Designing a minibinder against ribosomal protein uS8c

A leucine on a surface loop marks this site on small ribosomal subunit protein uS8c from Tetradesmus obliquus. Beside it lie isoleucines, basic side chains and strands with backbone groups available for hydrogen bonding. Every structure described here, and every gain, loss or tie, comes from computation and not from measurement.

The target sequence is: MVNDTISDMLTRIRNASMVKKSTVLIPFTKMNQKIAQILEKEGFIQSFFLEEDSKMLVLKFKYRSKKTSNAKTKESCITNLKRISKPGLRIYTNSQDIPRVLGGAGILILSTSVGILTDREARALGVGGEILCSIW

The starting binder sequence is: DLEEEEEEQEEIMERVEKFFEKHGSTRDAQQIAAIVLTMPNDPEEARRTFSSLRRKFKSPILQELIDSLEEVYFQ

A model of the two together, with the target as the first chain:
Amino acid sequence: MVNDTISDMLTRIRNASMVKKSTVLIPFTKMNQKIAQILEKEGFIQSFFLEEDSKMLVLKFKYRSKKTSNAKTKESCITNLKRISKPGLRIYTNSQDIPRVLGGAGILILSTSVGILTDREARALGVGGEILCSIW
Amino acid sequence: DLEEEEEEQEEIMERVEKFFEKHGSTRDAQQIAAIVLTMPNDPEEARRTFSSLRRKFKSPILQELIDSLEEVYFQ
């Protein structure tokens, strides 16, 4: 049994991205689906869909071309993912105190009274909440 | 180095957890934790962040928290 399904999702994404897979399979939860929706909207993944038979979210990675000295390689559009709040240690913020990731180049995902939002959306609505994770 | 970053993140979380257990998860302590846990792994950015936290949060208990978290990055 997985006690922190968000941490499991982030670990699966990190591992698959590091080895440059085309897709990653994530066990479905409503929360993980909402996180996937944000990742797609913010441009960190190409797309996702729910495979009904297996109850797995299938995330398609987005890569960009990167030229190093003598080689042409692909670089994931996701540089890093961090779990912030976890079971046993919840991290909250007011709307006024929401941290900025890389001056705004990254995002935070928050659980708020009005839903799962990015840090930008939470500031615009004037709501705070629990900081679930960060991505950049 | 993602492995080093994960070790630092886990250590920060342990120190925050112990602080919350001992002193409570006050609004100011939560703000300090949120800032440190979400900051980039850049030494100059970290120095500016800890300096700013010390200017903003003057109580001795919060200064103890800030000092404890800074140790993870600048031992």

The binder's first helix lies along that leucine, Leu89, while its second helix and the following loop reach from target Tyr92 to Leu102. Substitutions are always in the binder, and the residues they touch belong to the target. Each candidate is built on the running best and replaces it only by outperforming it.

The first candidate is Met13Val, in the first helix, where methionine rests against target Ile84, Lys86 and Leu89. Predicted affinity holds steady. Valine keeps only Leu89, suggesting that methionine's other contacts add little.

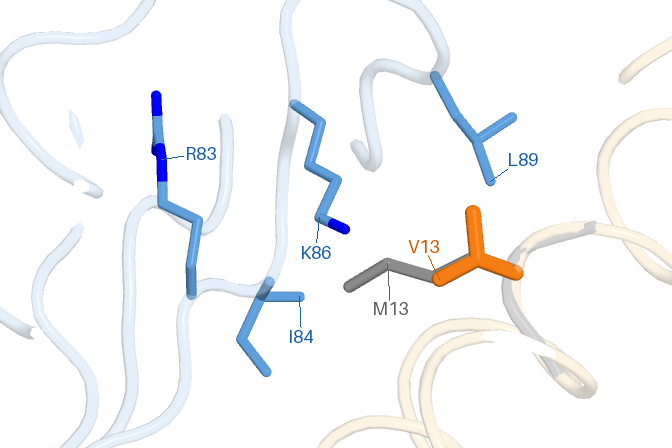
Met13Val near target Ile84, Lys86 and Leu89, with the old side chain gray, the new one orange and target residues blue. Throughout, dashed lines are the polar contacts of just the one model drawn; some don't hold up in repeat predictions, and the text doesn't count them.

Next come Glu17Asp, Arg27Glu, Gln30Glu and Gln31Asn. Glu17 lies on target Leu89, Arg27 grazes Asn94, Gln30 hydrogen-bonds to the Arg90 and Tyr92 backbone, and Gln31 meets Asp97. Predicted affinity falls sharply. Glu27 and Asn31 gain hydrogen bonds, but Asp17 withdraws from Leu89 and Glu30 loses the backbone bonds. Glutamate lacks glutamine's amide donor, which may contribute.

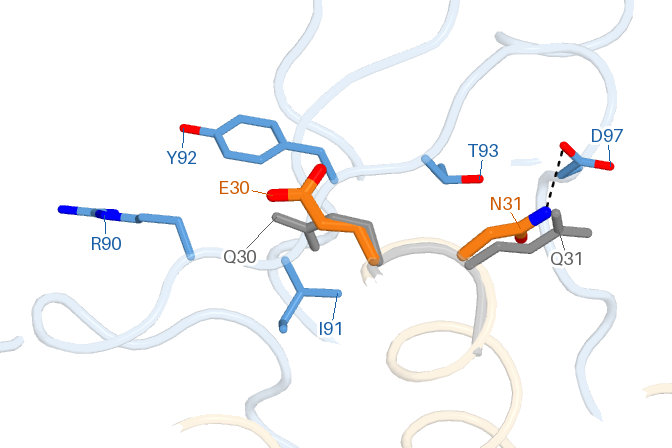
Gln30Glu and Gln31Asn near target Arg90, Tyr92 and Asp97.

Met39His alters the loop, where the binder's backbone hydrogen-bonds to target Lys82. The effect is computed to be neutral. The bond persists, as one might expect when it needs no particular side chain.

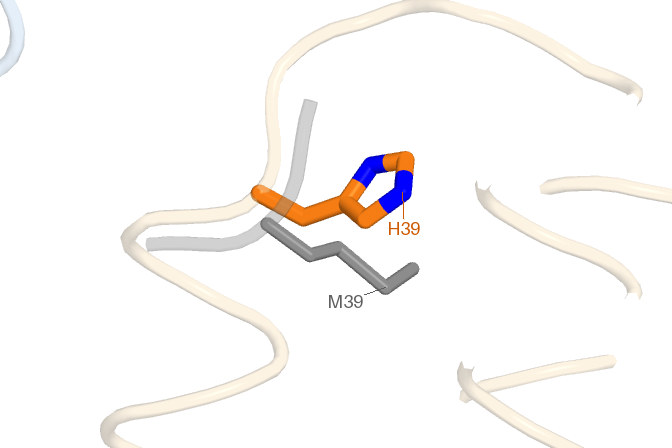
Met39His, with no target residue close enough to draw.

Met13Gln revisits the methionine lying against target Ile84, Lys86 and Leu89. This candidate outperforms in silico and becomes the running best. Glutamine still leans on Lys86 and Leu89, and adds hydrogen bonds to Lys86 and the backbone of Arg83 and Ile84. Its amide probably satisfies polar groups that neither methionine nor valine can.

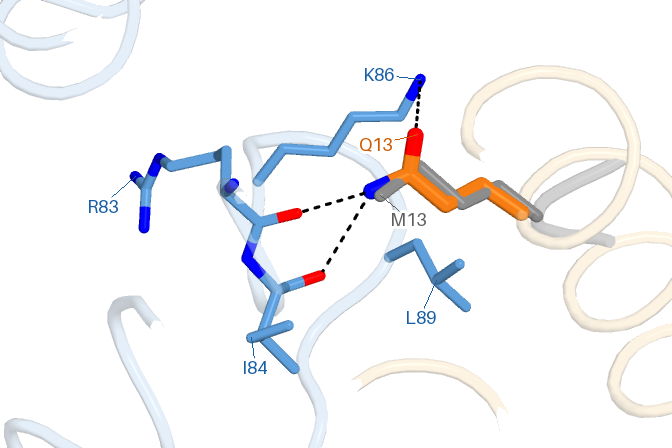
Met13Gln among target Arg83, Ile84, Lys86 and Leu89.

Arg27Thr and Ile35Val change the second helix, where Arg27 now forms a salt bridge with target Asp97 and Ile35 touches Pro99. Predicted affinity is essentially unchanged. The bridge disappears and the Pro99 contact fades, so neither seems essential.

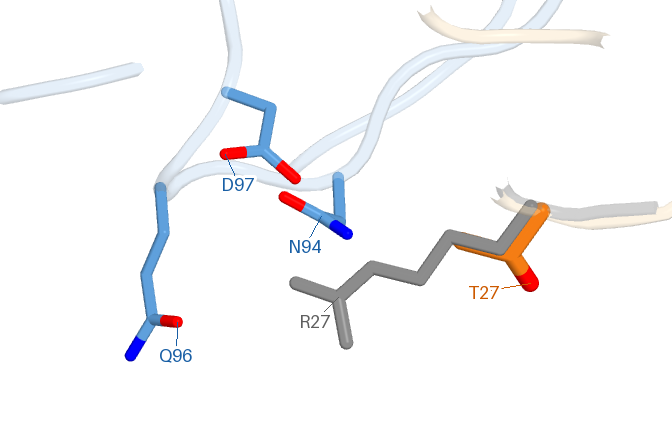
Arg27Thr near target Asn94 and Asp97.

Gln13Trp and Thr38Tyr replace the hydrogen-bonding glutamine and a threonine set against target Ile84 and Leu108. The result is expected to be a much weaker binder. No reliable complex emerges; either ring, or both, may be too large for the space around Ile84.

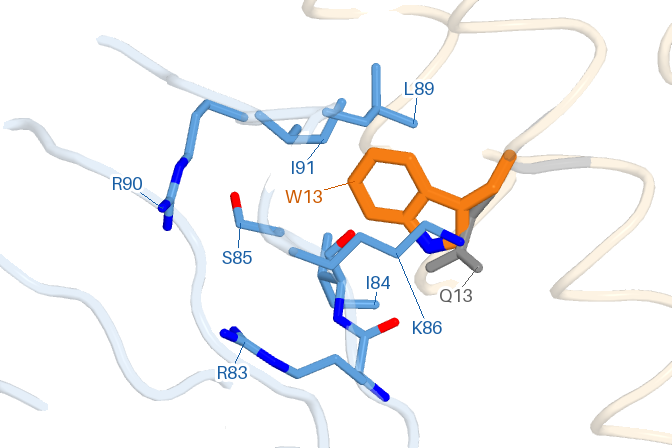
Gln13Trp, laid onto the earlier design's pose, near target Ile84, Lys86 and Leu89.

Gln9His and Glu17Ala both fall in the first helix. Gln9 lies along target Lys82 and bonds to the Arg83 backbone, while Glu17 touches Leu89. The pair is computed to be favorable, and both are carried forward. His9 keeps glutamine's contacts and Ala17 only skims Gly88 and Leu89, so the contacts do not explain the gain.

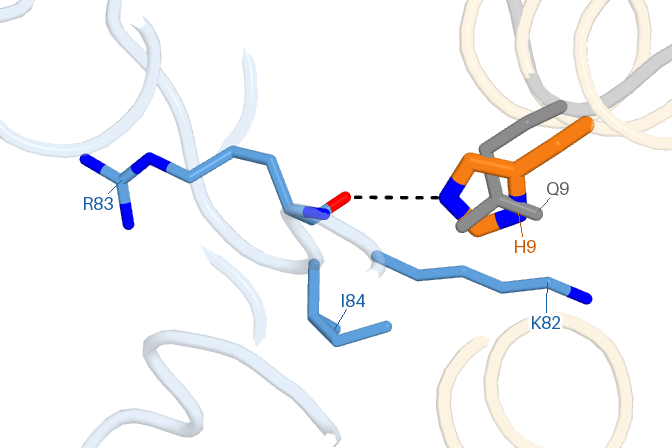
Gln9His beside target Lys82, Arg83 and Ile84.

The next candidate combines Ala17Trp, Gln30Trp, Gln31Asn and Ala34Phe. Ala17 skims target Leu89, Gln30 bonds to the Arg90 and Tyr92 backbone, Gln31 meets Asp97, and Ala34 sits lightly by Ile91, Pro99 and Ile131. It underperforms badly in silico, and its placement on the target is uncertain. Crowding by the new rings is plausible.

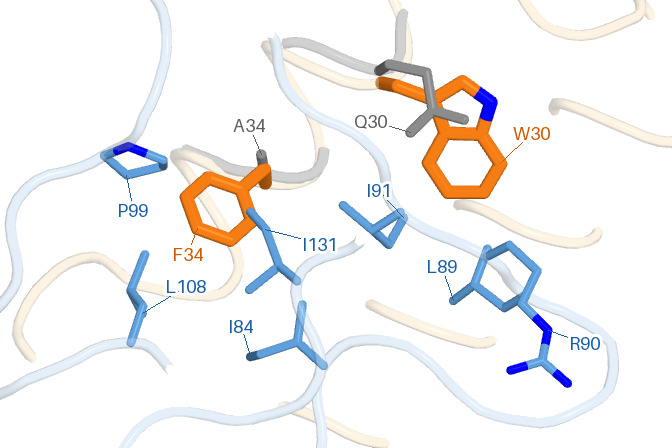
Gln30Trp and Ala34Phe, laid onto the earlier design's pose, near target Ile91, Pro99 and Ile131.

Pro40His changes a loop residue resting on target Leu102. Predicted affinity stays level. Histidine makes the same contact, so proline's particular ring seems unnecessary.

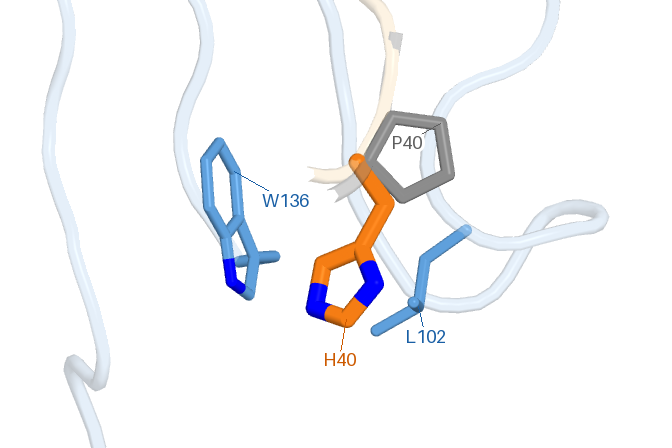
Pro40His near target Leu102 and Trp136.

Met39Ala comes with Leu65Phe; Met39 now only brushes target Lys82, and Leu65, in the fourth helix, has no lasting target contact. The candidate ties in silico. Ala39 bonds to Lys82 through its backbone and Phe65 stays clear, suggesting that neither side chain matters much.

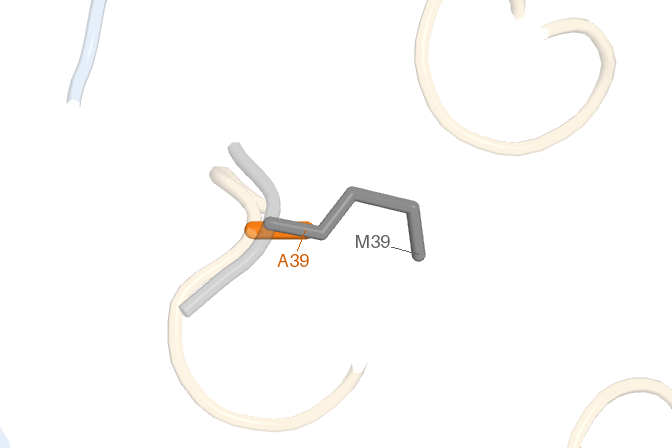
Met39Ala, with no target residue within drawing range.

Gln30Val, Gln31Thr, Ala34Phe and Met39Glu replace the residues facing, respectively, the target's Arg90 to Tyr92 stretch, Asp97, Pro99 and Lys82. The set is computed to be strongly unfavorable, with no dependable pose. Valine cannot make Gln30's side-chain hydrogen bonds and Phe34 may not fit, but their effects cannot be separated.

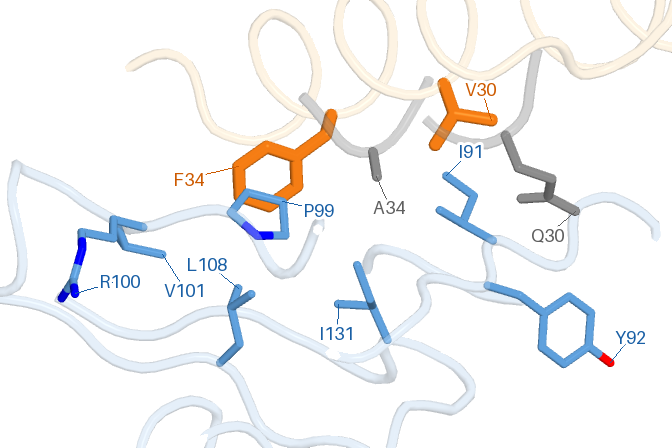
Ala34Phe and Gln30Val near target Ile91, Tyr92, Pro99 and Ile131.

Leu2Gln alters the start of the first helix, which grazes target Thr79 and Asn80. Predicted affinity scarcely moves. Glutamine makes similarly faint contacts with Arg14, Met18 and Thr79, so there was probably little to lose.

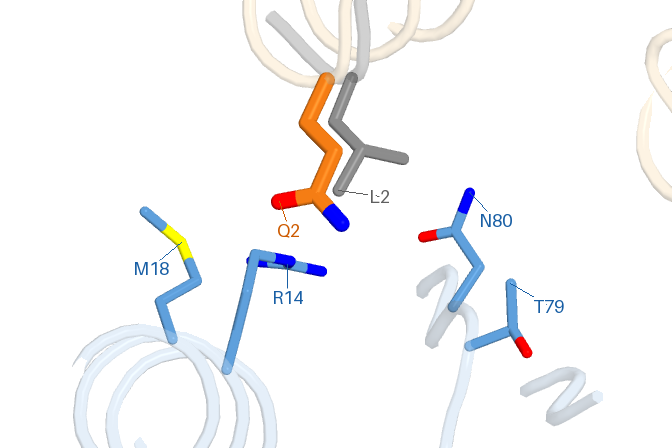
Leu2Gln near target Arg14, Met18, Thr79 and Asn80.

Leu2Phe, His9Tyr, Gln30Leu and Met39Arg arrive together. Leu2 and Met39 have only light contacts, His9 engages target Lys82 and Arg83, and Gln30 bonds to the Arg90 and Tyr92 backbone. This is expected to be a weaker binder. Tyr9 preserves histidine's contacts, but Phe2 drifts clear, binder Gln13 stops leaning on Lys86, and Leu30 keeps only Ile91. The missing backbone bonds are again a likely contributor.

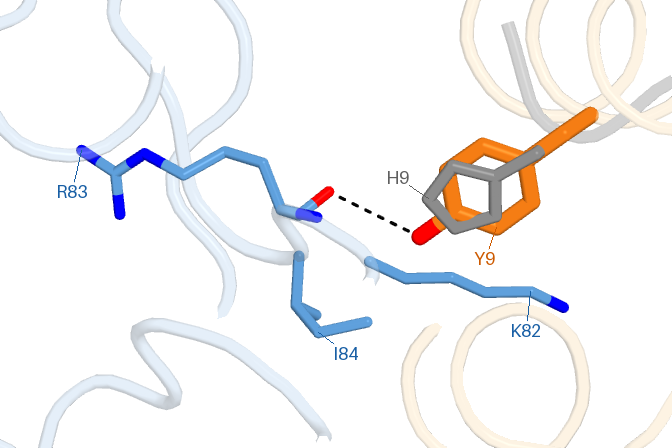
His9Tyr beside target Lys82, Arg83 and Ile84.

Phe20Ile, Ala33Ile, Ala34Ser and Leu37Lys surround target Ile91. Phe20 covers it and Leu89, Leu37 covers it and Ile84, and both alanines touch it lightly. Predicted affinity falls steeply, and no trustworthy arrangement is found. A charged lysine against this nonpolar patch could be costly, though the other substitutions may share the blame.

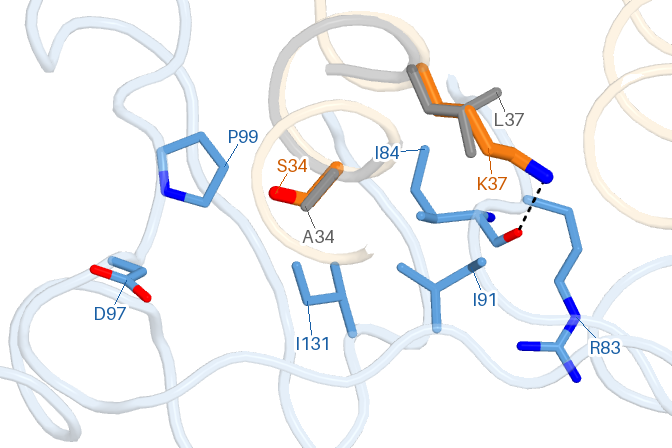
Leu37Lys and Ala34Ser near target Ile84, Ile91 and Pro99.

Ala17Ile enlarges the residue skimming target Gly88 and Leu89. It performs about equally in silico. Isoleucine sits more fully on Leu89, but extra contact here apparently earns little.

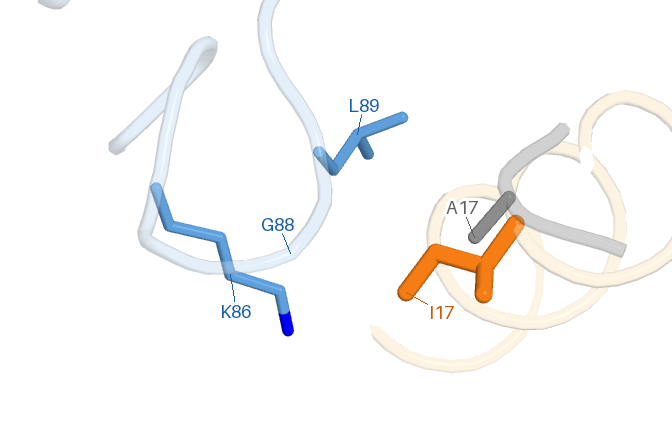
Ala17Ile near target Gly88 and Leu89.

Another candidate carries Glu6Leu, Arg27Asn, Thr38Ile and Ser68Val. Glu6 now only grazes target Arg14, Arg27 pairs with Asp97, Thr38 touches Ile84 and Leu108, and Ser68 is off the interface. Predicted affinity rises, and all four join the running best. Leu6 and binder Leu2 settle against Arg14, Ile38 reaches Ile84, Pro99 and Val101, and Asn27 gives up the salt bridge. Better nonpolar packing probably helps, though no single substitution can be credited.

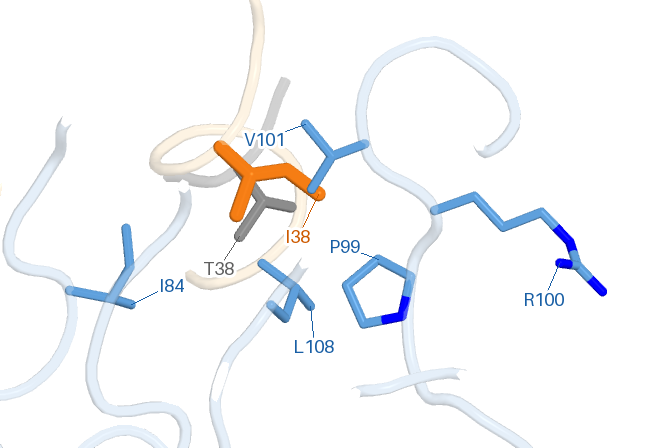
Thr38Ile among target Ile84, Pro99, Val101 and Leu108.

Leu2Glu replaces a leucine now lying on target Arg14 and Met18. The computed effect is negligible. Glutamate keeps only Met18 and forms no salt bridge with Arg14; the position appears tolerant.

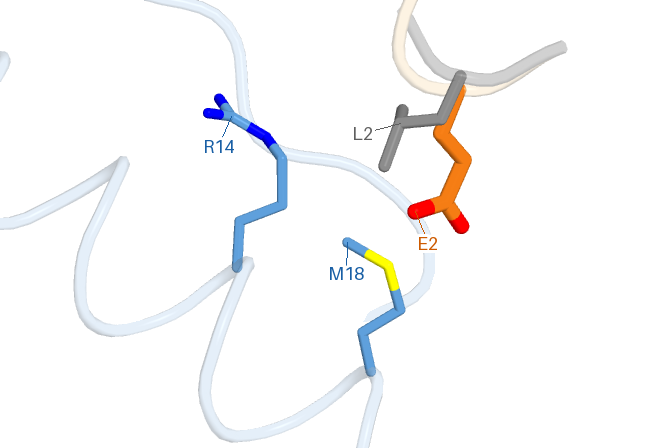
Leu2Glu near target Arg14 and Met18.

Leu2Glu returns with Asn27Arg, Gln31Arg and Tyr73Trp. Leu2 lies on target Arg14 and Met18, Asn27 brushes Asn94, Gln31 meets Asp97, and Tyr73 makes no lasting contact. Predicted affinity neither rises nor falls. Both arginines form salt bridges with Asp97, perhaps too exposed to water to pay off.

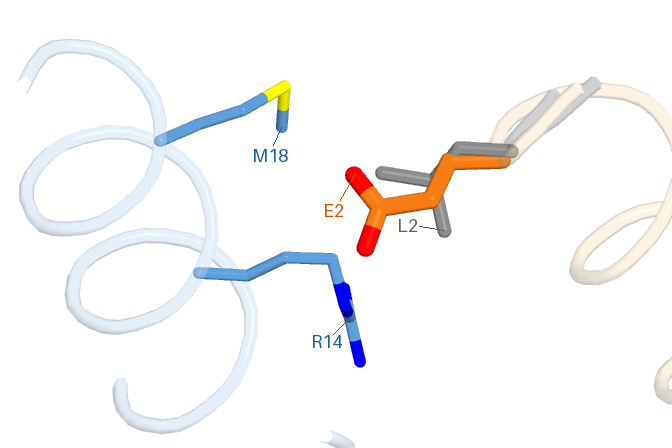
Leu2Glu, from the combined candidate, beside target Arg14 and Met18.

Phe20Arg and Ile38Val change the ring covering target Leu89 and Ile91 and the isoleucine against Ile84, Pro99 and Val101. The candidate underperforms in silico. Arg20 bonds to the Arg90 backbone but leaves Ile91, Val38 trades Val101 for Leu108, and binder Gln13 loses its bond to Ile84. The new hydrogen bond probably cannot repay these losses.

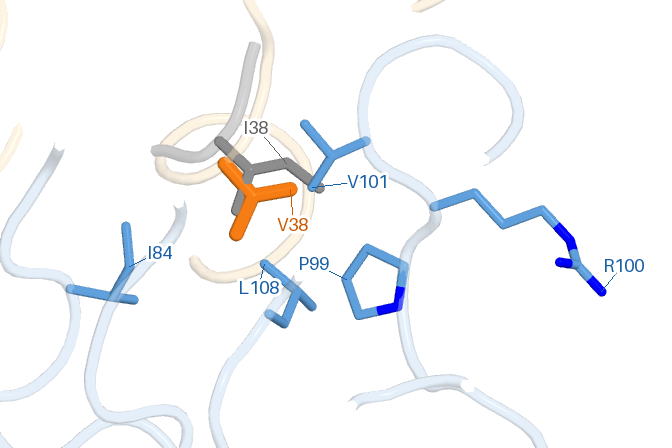
Ile38Val among target Ile84, Pro99, Val101 and Leu108.

The overall best therefore carries Glu6Leu, Gln9His, Met13Gln, Glu17Ala, Arg27Asn, Thr38Ile and Ser68Val. Its interface is modelled with confidence, and it is expected to be a much stronger binder than the starting design.

Its sequence is: DLEEELEEHEEIQERVAKFFEKHGSTNDAQQIAAIVLIMPNDPEEARRTFSSLRRKFKSPILQELIDVLEEVYFQ

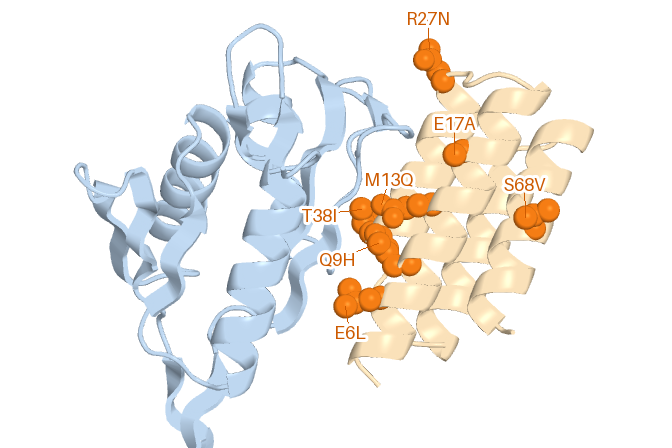
The final complex, with the target pale blue, the binder pale orange and side chains that differ from the start as orange spheres.

The predictions favor a nonpolar center with hydrogen bonds to the target's backbone alongside it. Binder Val16, Phe20, Leu37 and Ile38 together cover target Ile84, Leu89, Ile91, Pro99 and Val101, while Leu6 lies on Arg14. Glutamine at binder position 13 is the one benefit shown in isolation. His9 and Gln30 also reach the target's backbone, and every candidate that replaced Gln30 fared worse, although always with other substitutions present.

Binder positions 2, 39 and 40 tolerate the single substitutions tried, alanine suffices at 17, and salt bridges to target Asp97 bring no evident computed gain. With the caution that these lessons come from combined substitutions, the predictions favor keeping position 34 small, avoiding large rings at 13 and 38, and keeping charge out of 20 and 37.